# Editing a minibinder against thymidine kinase

The target is thymidine kinase: MAKIYFRYSAMNAGKTTQLLQVKYNYEERGQKVLLLKPAIDNRCGAVKIKSRVGLESDAMIINQDTNLIGLVTDEEVNCILIDEAQFLSKEQVLQICRIVDDYNIPVIAYGLRTDFKGELFPGSEALLSFADSIEELKTICWCGKKATMNTRLVNGKPVYEGEQIQIGGNESYISLCRKHWREGKIRP

The starting minibinder is: SILLLIFQKEMDKFFEELDKKFKEFFENGGGDDDDEELEKIFQEMDKTDDEMFDRFEKFLERMEEAA

In silico complex, binder last:
């Protein structure tokens, strides 16, 4: 029986590298893999994703209106990988449940759990509710402790207000443990 | 910082080890069906991730003792 896997982390935990390694191993066995990347705007199409270690692959950009069930009814698909799964809609997560249950296709979703304010993304909230397997990929804060929070930086300074999803800004992000995220301490 | 740089080097080693484990897993035929094979892959990935993190924590303890 196929399962839904949600593998989340703070940034810089190697999610894209794991995703691409899974894809490579499926394809080495002659399996067909559908790699999806939810966009935060209305665009669709193809994009290359690339890991820090040089692995790369084409991904299909989807938006919140894309019918995921339709992607598996017309073509044989053996596994679905999702990058940036926090950007899925709840409806799309429910579609994933049907794909797994009715088509017996495993779905492995990689993404963030919470935004820079510590609030769940809608896709992450739904995946936490419906996934069969939920696992945190680990990374570290500058202090050496496990990082569990993403901190948004604007002009080098942490911010705790703003839109959950920001398009076209000058933001950057770092991973911190909860203590240093709360304190706004981005370095020793 | 030097801690983040050292952690990045451990992450590089982790992914090299993980690639080898995937290769061995699939070369040995895996489980009886694709769902069991996938679970085995994730069990090995999670074990490797835990071992990498344990090694890093021990490294940090040694650095603190030397300071």
């Amino acid at each position: 029986m196929a399962k839904i896997y949600f593998r989340y982390s703070a940034m810089n935990a190697g999610k894209t590298t794991q995703l691409l390694q899974v894809k490579y191993n499926y394809e080495e066995r002659g399996q067909k893999v559908l790699l999806l990347k939810p966009a935060i705007d209305n665009r669709c199409g193809a994009v290359k994703i690339k890991s820090r270690v040089g692995l790369e692959s084409d991904a299909m950009i989807i938006n919140q209106d894309t019918n995921l069930i339709g992607l598996v009814t017309d073509e044989e698909v053996n596994c679905i990988l999702i990058d940036e799964a926090q950007f899925l809609s709840k409806e799309q997560v429910l579609q994933i449940c049907r794909i797994v249950d009715d088509y017996n296709i495993p779905v492995i979703a990689y993404g963030l759990r919470t935004d820079f304010k510590g609030e769940l993304f809608p896709g992450s909230e739904a995946l936490l509710s419906f996934a069969d397997s939920i696992e945190e990929l680990k990374t570290i804060c500058w202090c050496g402790k496990k990082a569990t929070m993403n901190t948004r930086l604007v002009n080098g300074k942490p911010v705790y207000e703003g839109e959950q999803i920001q398009i076209g800004g000058n933001e950057s992000y770092i991973s911190l443990c909860r203590k240093h995220w709360r304190e706004g301490k981005i370095r020793p | 910082s030097i801690l983040l740089l050292i952690f990045q080097k451990e992450m590089d080693k982790f992914f090299e080890e993980l690639d080898k484990k995937f290769k061995e897993f699939f070369e040995n035929g895996g489980g009886d069906d694709d769902d069991e094979e996938l679970e085995k892959i994730f069990q090995e990935m999670d074990k490797t991730d835990d071992e990498m993190f344990d090694r890093f924590e021990k490294f940090l303890e040694r650095m603190e003792e030397a300071a």

Every structure here is a computed model of target and binder, and every binding outcome a prediction, not a measurement.

## Step 1: Asp49→His

Asp49, on the binder's second helix, only grazes target Glu136, Leu137 and Lys138. With histidine there, the binder is predicted to bind more readily. His49 lies against target Lys138 and hydrogen-bonds to its backbone, probably helped by the ring's longer reach. This becomes the template.

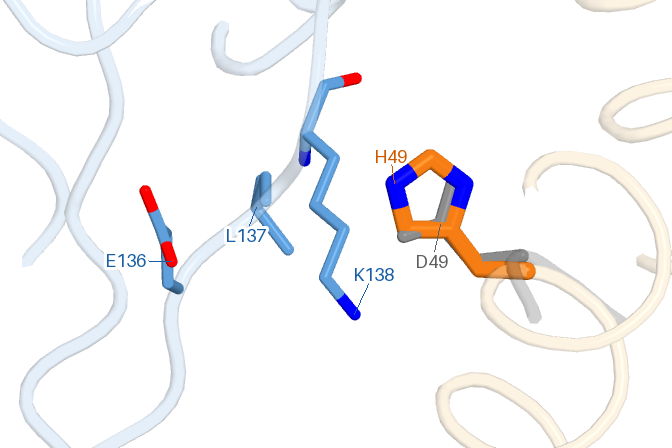
Asp49→His beside target Glu136, Leu137 and Lys138, with the old side chain gray, the new one orange and target residues blue. Each close-up shows one of several predicted models, with close polar atoms joined by dashes; the text goes by what most predictions agree on, which may be fewer bonds.

## Step 2: Leu3→Thr/Met45→Gln

Leu3, opening the first helix, brushes the target loop around Trp142, while Met45 rests on target Gln18. This variant's predicted binding is weaker than the template's. Thr3 meets target Trp142 and Gln45 hydrogen-bonds to target Gln18 and Gln21, but the pose shifts and binder Leu4 leaves that loop. The polar gains may not repay the lost hydrophobic packing. Neither edit stays.

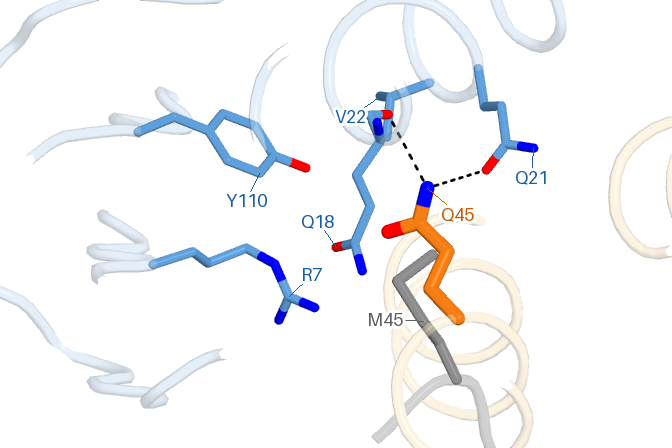
Met45→Gln with target Gln18, Gln21 and Val22.

## Step 3: Leu38→Ala

Leu38, on the second helix, nestles against target Tyr5, Pro106 and Ile108. The variant is expected to bind less strongly than the template. Of these, alanine reaches only Pro106, presumably leaving a hydrophobic patch underfilled. We keep leucine.

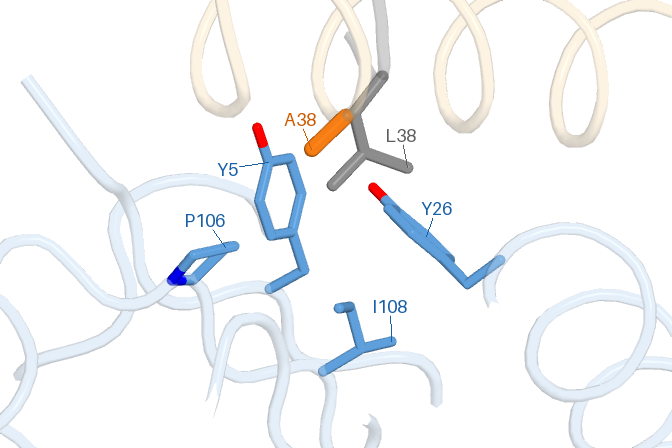
Leu38→Ala with target Tyr5, Tyr26, Pro106 and Ile108.

## Step 4: Phe15→His/Asp33→Ile

Phe15 lies against target Gly14, Thr17 and Gln18; Asp33, in the binder's connecting loop, has no steady partner. When you put both edits in, predicted affinity rises. In a shifted pose, His15 hydrogen-bonds to the backbone of target Asn12 and touches target Ala13 and Arg52. Ile33 covers target Asn25, Tyr26 and Arg29, its backbone bonding to target Gln31. Either the polar ring or the new hydrophobic cover could be responsible, and both enter the template.

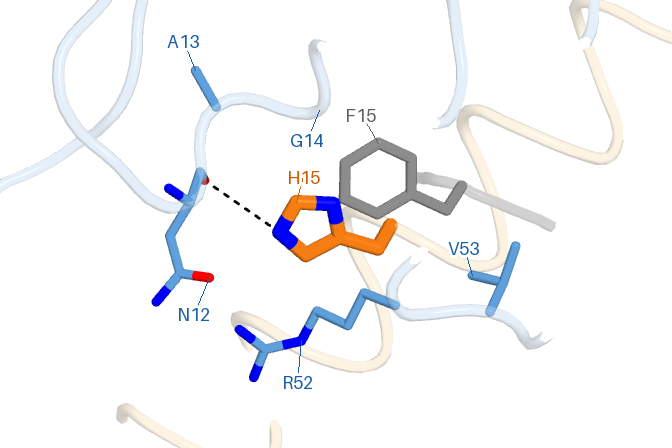
Phe15→His near target Asn12, Ala13 and Arg52, with the old binder laid onto the new pose.

## Step 5: Glu57→Lys

Glu57, late in the second helix, skims target Ile140 and Gly144. Honestly, the prediction looks like a wash. Lysine is just as peripheral, which probably explains why reversing the charge matters so little. Glutamate stays.

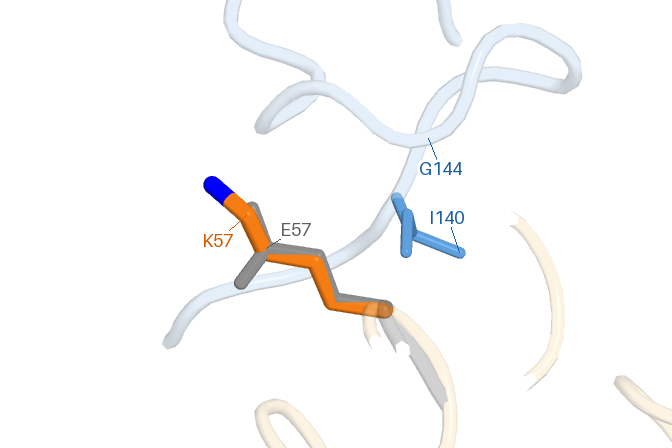
Glu57→Lys near target Ile140 and Gly144.

## Step 6: Asp32→Ser/Glu39→Arg

Asp32 leans on target Gln31, while Glu39 forms a salt bridge with target Lys3 and a hydrogen bond with target Tyr5. So edited, the binder is predicted to bind far less readily. Ser32 hardly reaches its partner, and Arg39 loses both bonds while bringing positive charge close to target Lys3. Repulsion is the likeliest cause, though the edits are not separated. Both are dropped.

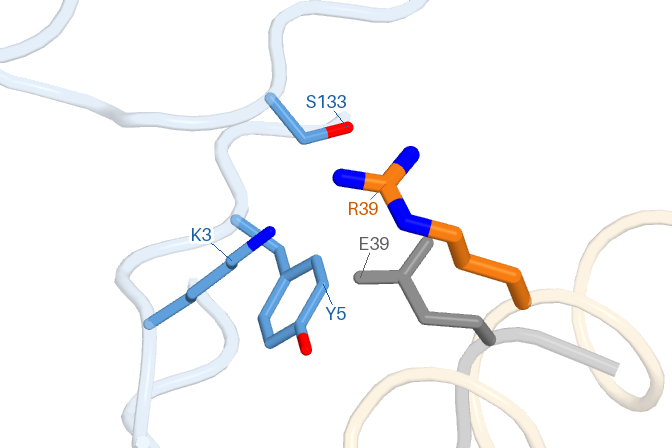
Glu39→Arg with target Lys3 and Tyr5.

## Step 7: Leu4→Trp/Glu57→Thr

In the template, Leu4 just reaches target Arg187, and Glu57 skims target Ile140 and Gly144. Computed binding for this variant is on par with the template's. Trp4 spreads over target Trp142, Ile174, Arg187 and Pro188, while Thr57 stays marginal. The contacts don't explain why that extra packing brings no gain. The template stands.

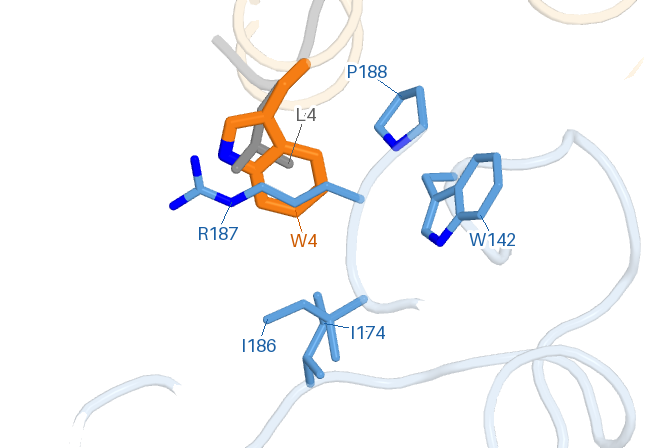
Leu4→Trp with target Trp142, Ile174, Arg187 and Pro188.

## Step 8: Phe56→Val/Leu60→Lys

Phe56 and Leu60 both sit on target Ile140, with Leu60 also touching target Gly144. The variant is predicted to bind about as strongly as the template. Val56 still reaches target Ile140, whereas Lys60 keeps only Gly144. Contacts along the first helix also rearrange, with gains perhaps offsetting losses. Neither edit is kept.

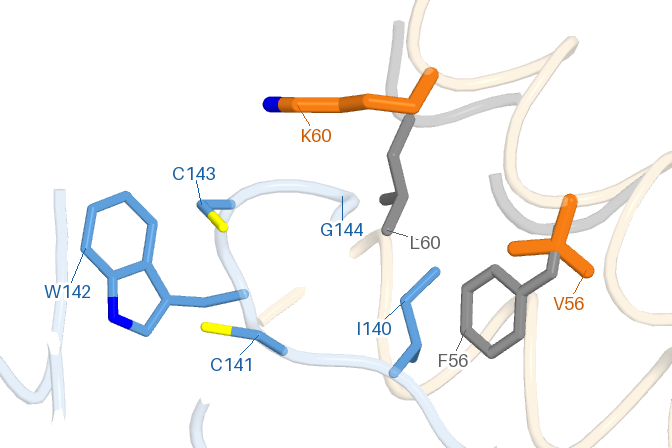
Phe56→Val/Leu60→Lys along the target loop from Ile140 to Gly144.

## Step 9: Asp19→Asn/Phe22→Tyr

On the first helix, Asp19 touches target Thr17 and Val53 and hydrogen-bonds to target Gln21; Phe22 lies across target Gln18 and Gln21. Put these edits in, and modeled affinity rises. Asn19 keeps the same contacts without the charge. Tyr22 preserves the ring's packing and adds a hydrogen bond to target Gln18, while binder Phe26 picks up target Val22. A hydroxyl plausibly suits this glutamine-lined surface, but the credit belongs to the pair, which joins the template.

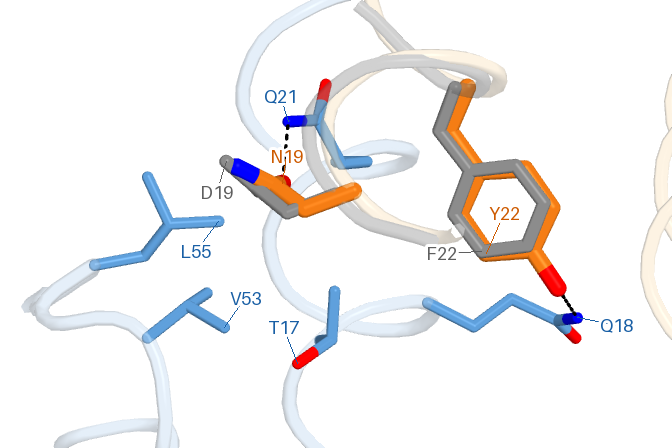
Asp19→Asn/Phe22→Tyr with target Thr17, Gln18, Gln21 and Val53.

## Step 10: Phe7→Tyr/Glu64→Val

Phe7 sits against target Ile140, Cys141 and Trp142; Glu64 has no lasting contact. In the model, this mutant looks like a draw. Tyr7 adds a hydrogen bond to the backbone of target Ile140, and Val64 meets target Cys143. Binder His49 loses its packing on target Lys138, however, possibly canceling those gains. The template is unchanged.

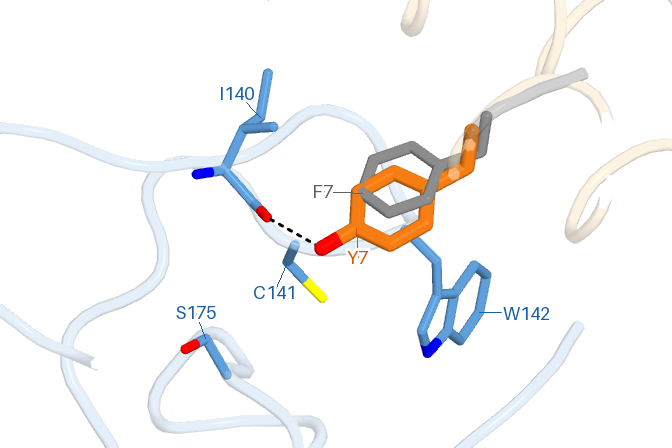
Phe7→Tyr with target Ile140, Cys141 and Trp142.

## Step 11: Leu60→Ile

Leu60 contacts target Ile140 and Gly144. Carrying isoleucine instead, the binder is expected to bind as before. Like the earlier lysine, Ile60 retains only target Gly144, suggesting that this position's contact with Ile140 is dispensable. Leucine remains.

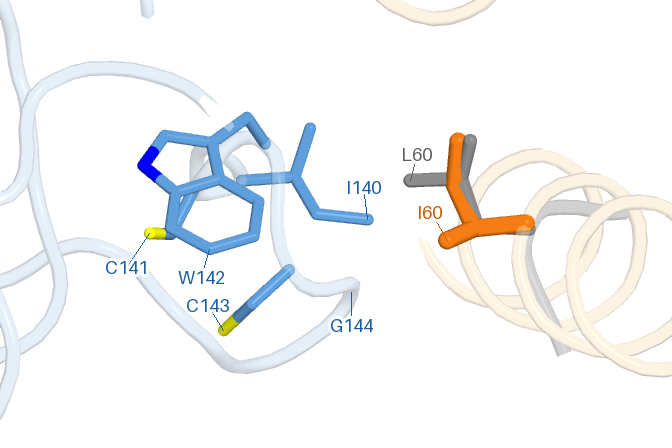
Leu60→Ile along the target loop from Ile140 to Gly144.

## Step 12: Phe42→Leu

Phe42, on the second helix, covers target Tyr5, Arg7 and Ile108. This variant's predicted binding roughly matches the template's. Leucine gives up target Arg7 but holds the other two, so hydrophobic bulk seems to matter more than aromaticity. We stay with phenylalanine.

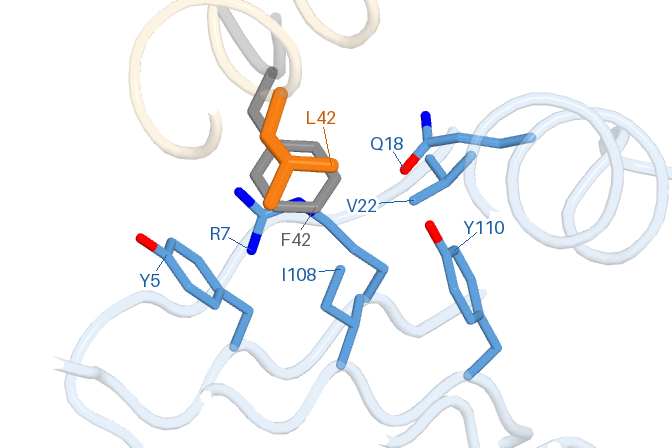
Phe42→Leu with target Tyr5, Arg7 and Ile108.

## Step 13: Phe14→Asp/Tyr22→His

Phe14 lightly touches target Ala13 and Lys138, while Tyr22 lies on target Gln18 and Gln21, hydrogen-bonding to the former. The variant is computed to bind much less strongly than the template. Asp14 has no steady partner, His22 merely brushes target Asn25, and binder Phe7 and His15 lose contacts too. The smaller ring may be at fault, or aspartate may unsettle the binder's own helix packing. Both edits are discarded.

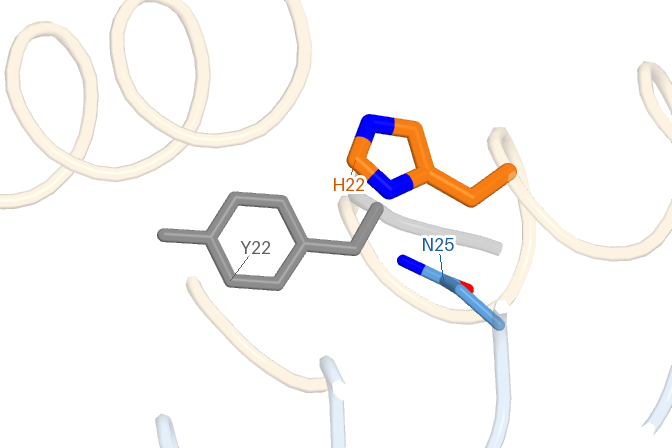
Tyr22→His near target Asn25, with the old binder laid onto the new pose.

## Step 14: Leu18→Val/Phe56→Tyr

Leu18 grazes target Ala13, and Phe56 rests on target Ile140. When you make these edits, predicted affinity falls sharply. Val18 loses touch with the target and Tyr56 only skims its Ile140, modest changes for so large a drop. Since valine was tolerated at 56, I suspect either an ill-placed hydroxyl there or weaker support for the binder's helices from Val18. Neither is adopted.

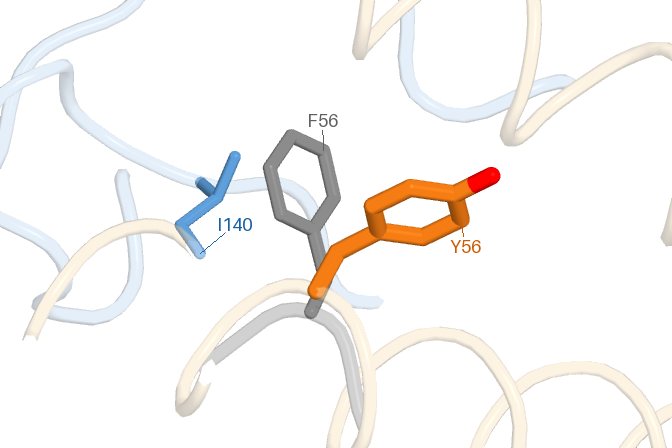
Phe56→Tyr beside target Ile140.

## Step 15: Glu57→Lys

This edit returns on the newer template, where Glu57 still skims target Ile140 and Gly144. Frankly, the mutant's predicted binding looks no different. Lys57 now hydrogen-bonds to the backbone of target Gly144, but such a peripheral bond is probably worth little, and binder His49 loses its packing on target Lys138. Glutamate stays.

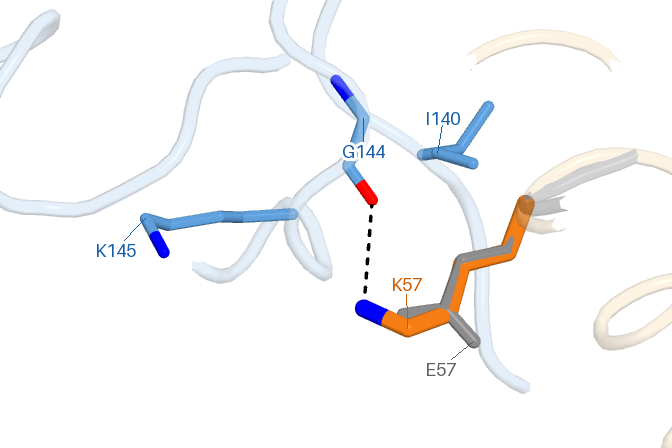
Glu57→Lys with target Ile140, Gly144 and Lys145.

## What the predictions favor

The best design carries Phe15→His/Asp19→Asn/Phe22→Tyr/Asp33→Ile/Asp49→His and is predicted to bind far better than the start.

Its sequence is: SILLLIFQKEMDKFHEELNKKYKEFFENGGGDIDDEELEKIFQEMDKTHDEMFDRFEKFLERMEEAA

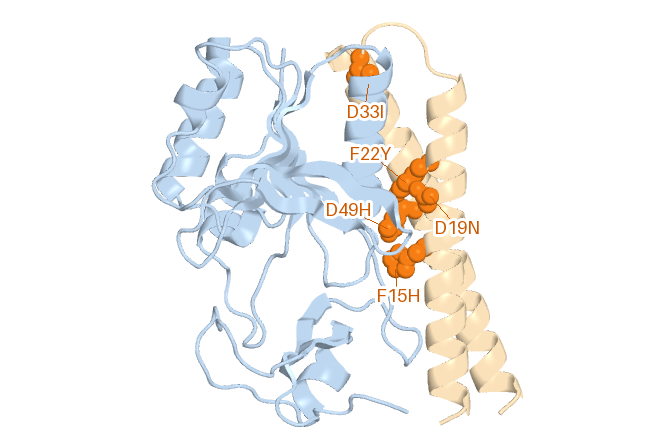
The final complex, with the target pale blue, the binder pale orange and side chains that differ from the start as orange spheres.

The predictions favor substantial hydrophobic side chains at binder positions 38 and 42, over target Tyr5 and Ile108; leucine serves at either. Phe7 and Phe53 flank the target loop around Ile140, and Ile33 covers target Tyr26 and Arg29.

Against polar surfaces, the models favor residues that both pack and hydrogen-bond: His49 at target Lys138, His15 at target Asn12, and Asn19 and Tyr22 at target Gln21 and Gln18. Only His49 has its benefit isolated. Binder Asp12, Glu39, Asp46 and Asp50 supply acidic partners for target Arg52, Lys3, Arg7 and Lys138, respectively.

Binder positions 57 and 60 look forgiving, and extra contacts near the binder's ends bring no predicted gain. Avoid shrinking Leu38 to alanine and, on the evidence of paired edits, placing positive charge at 39, polar residues at 3 and 45, aspartate at 14 with histidine at 22, or valine at 18 with tyrosine at 56.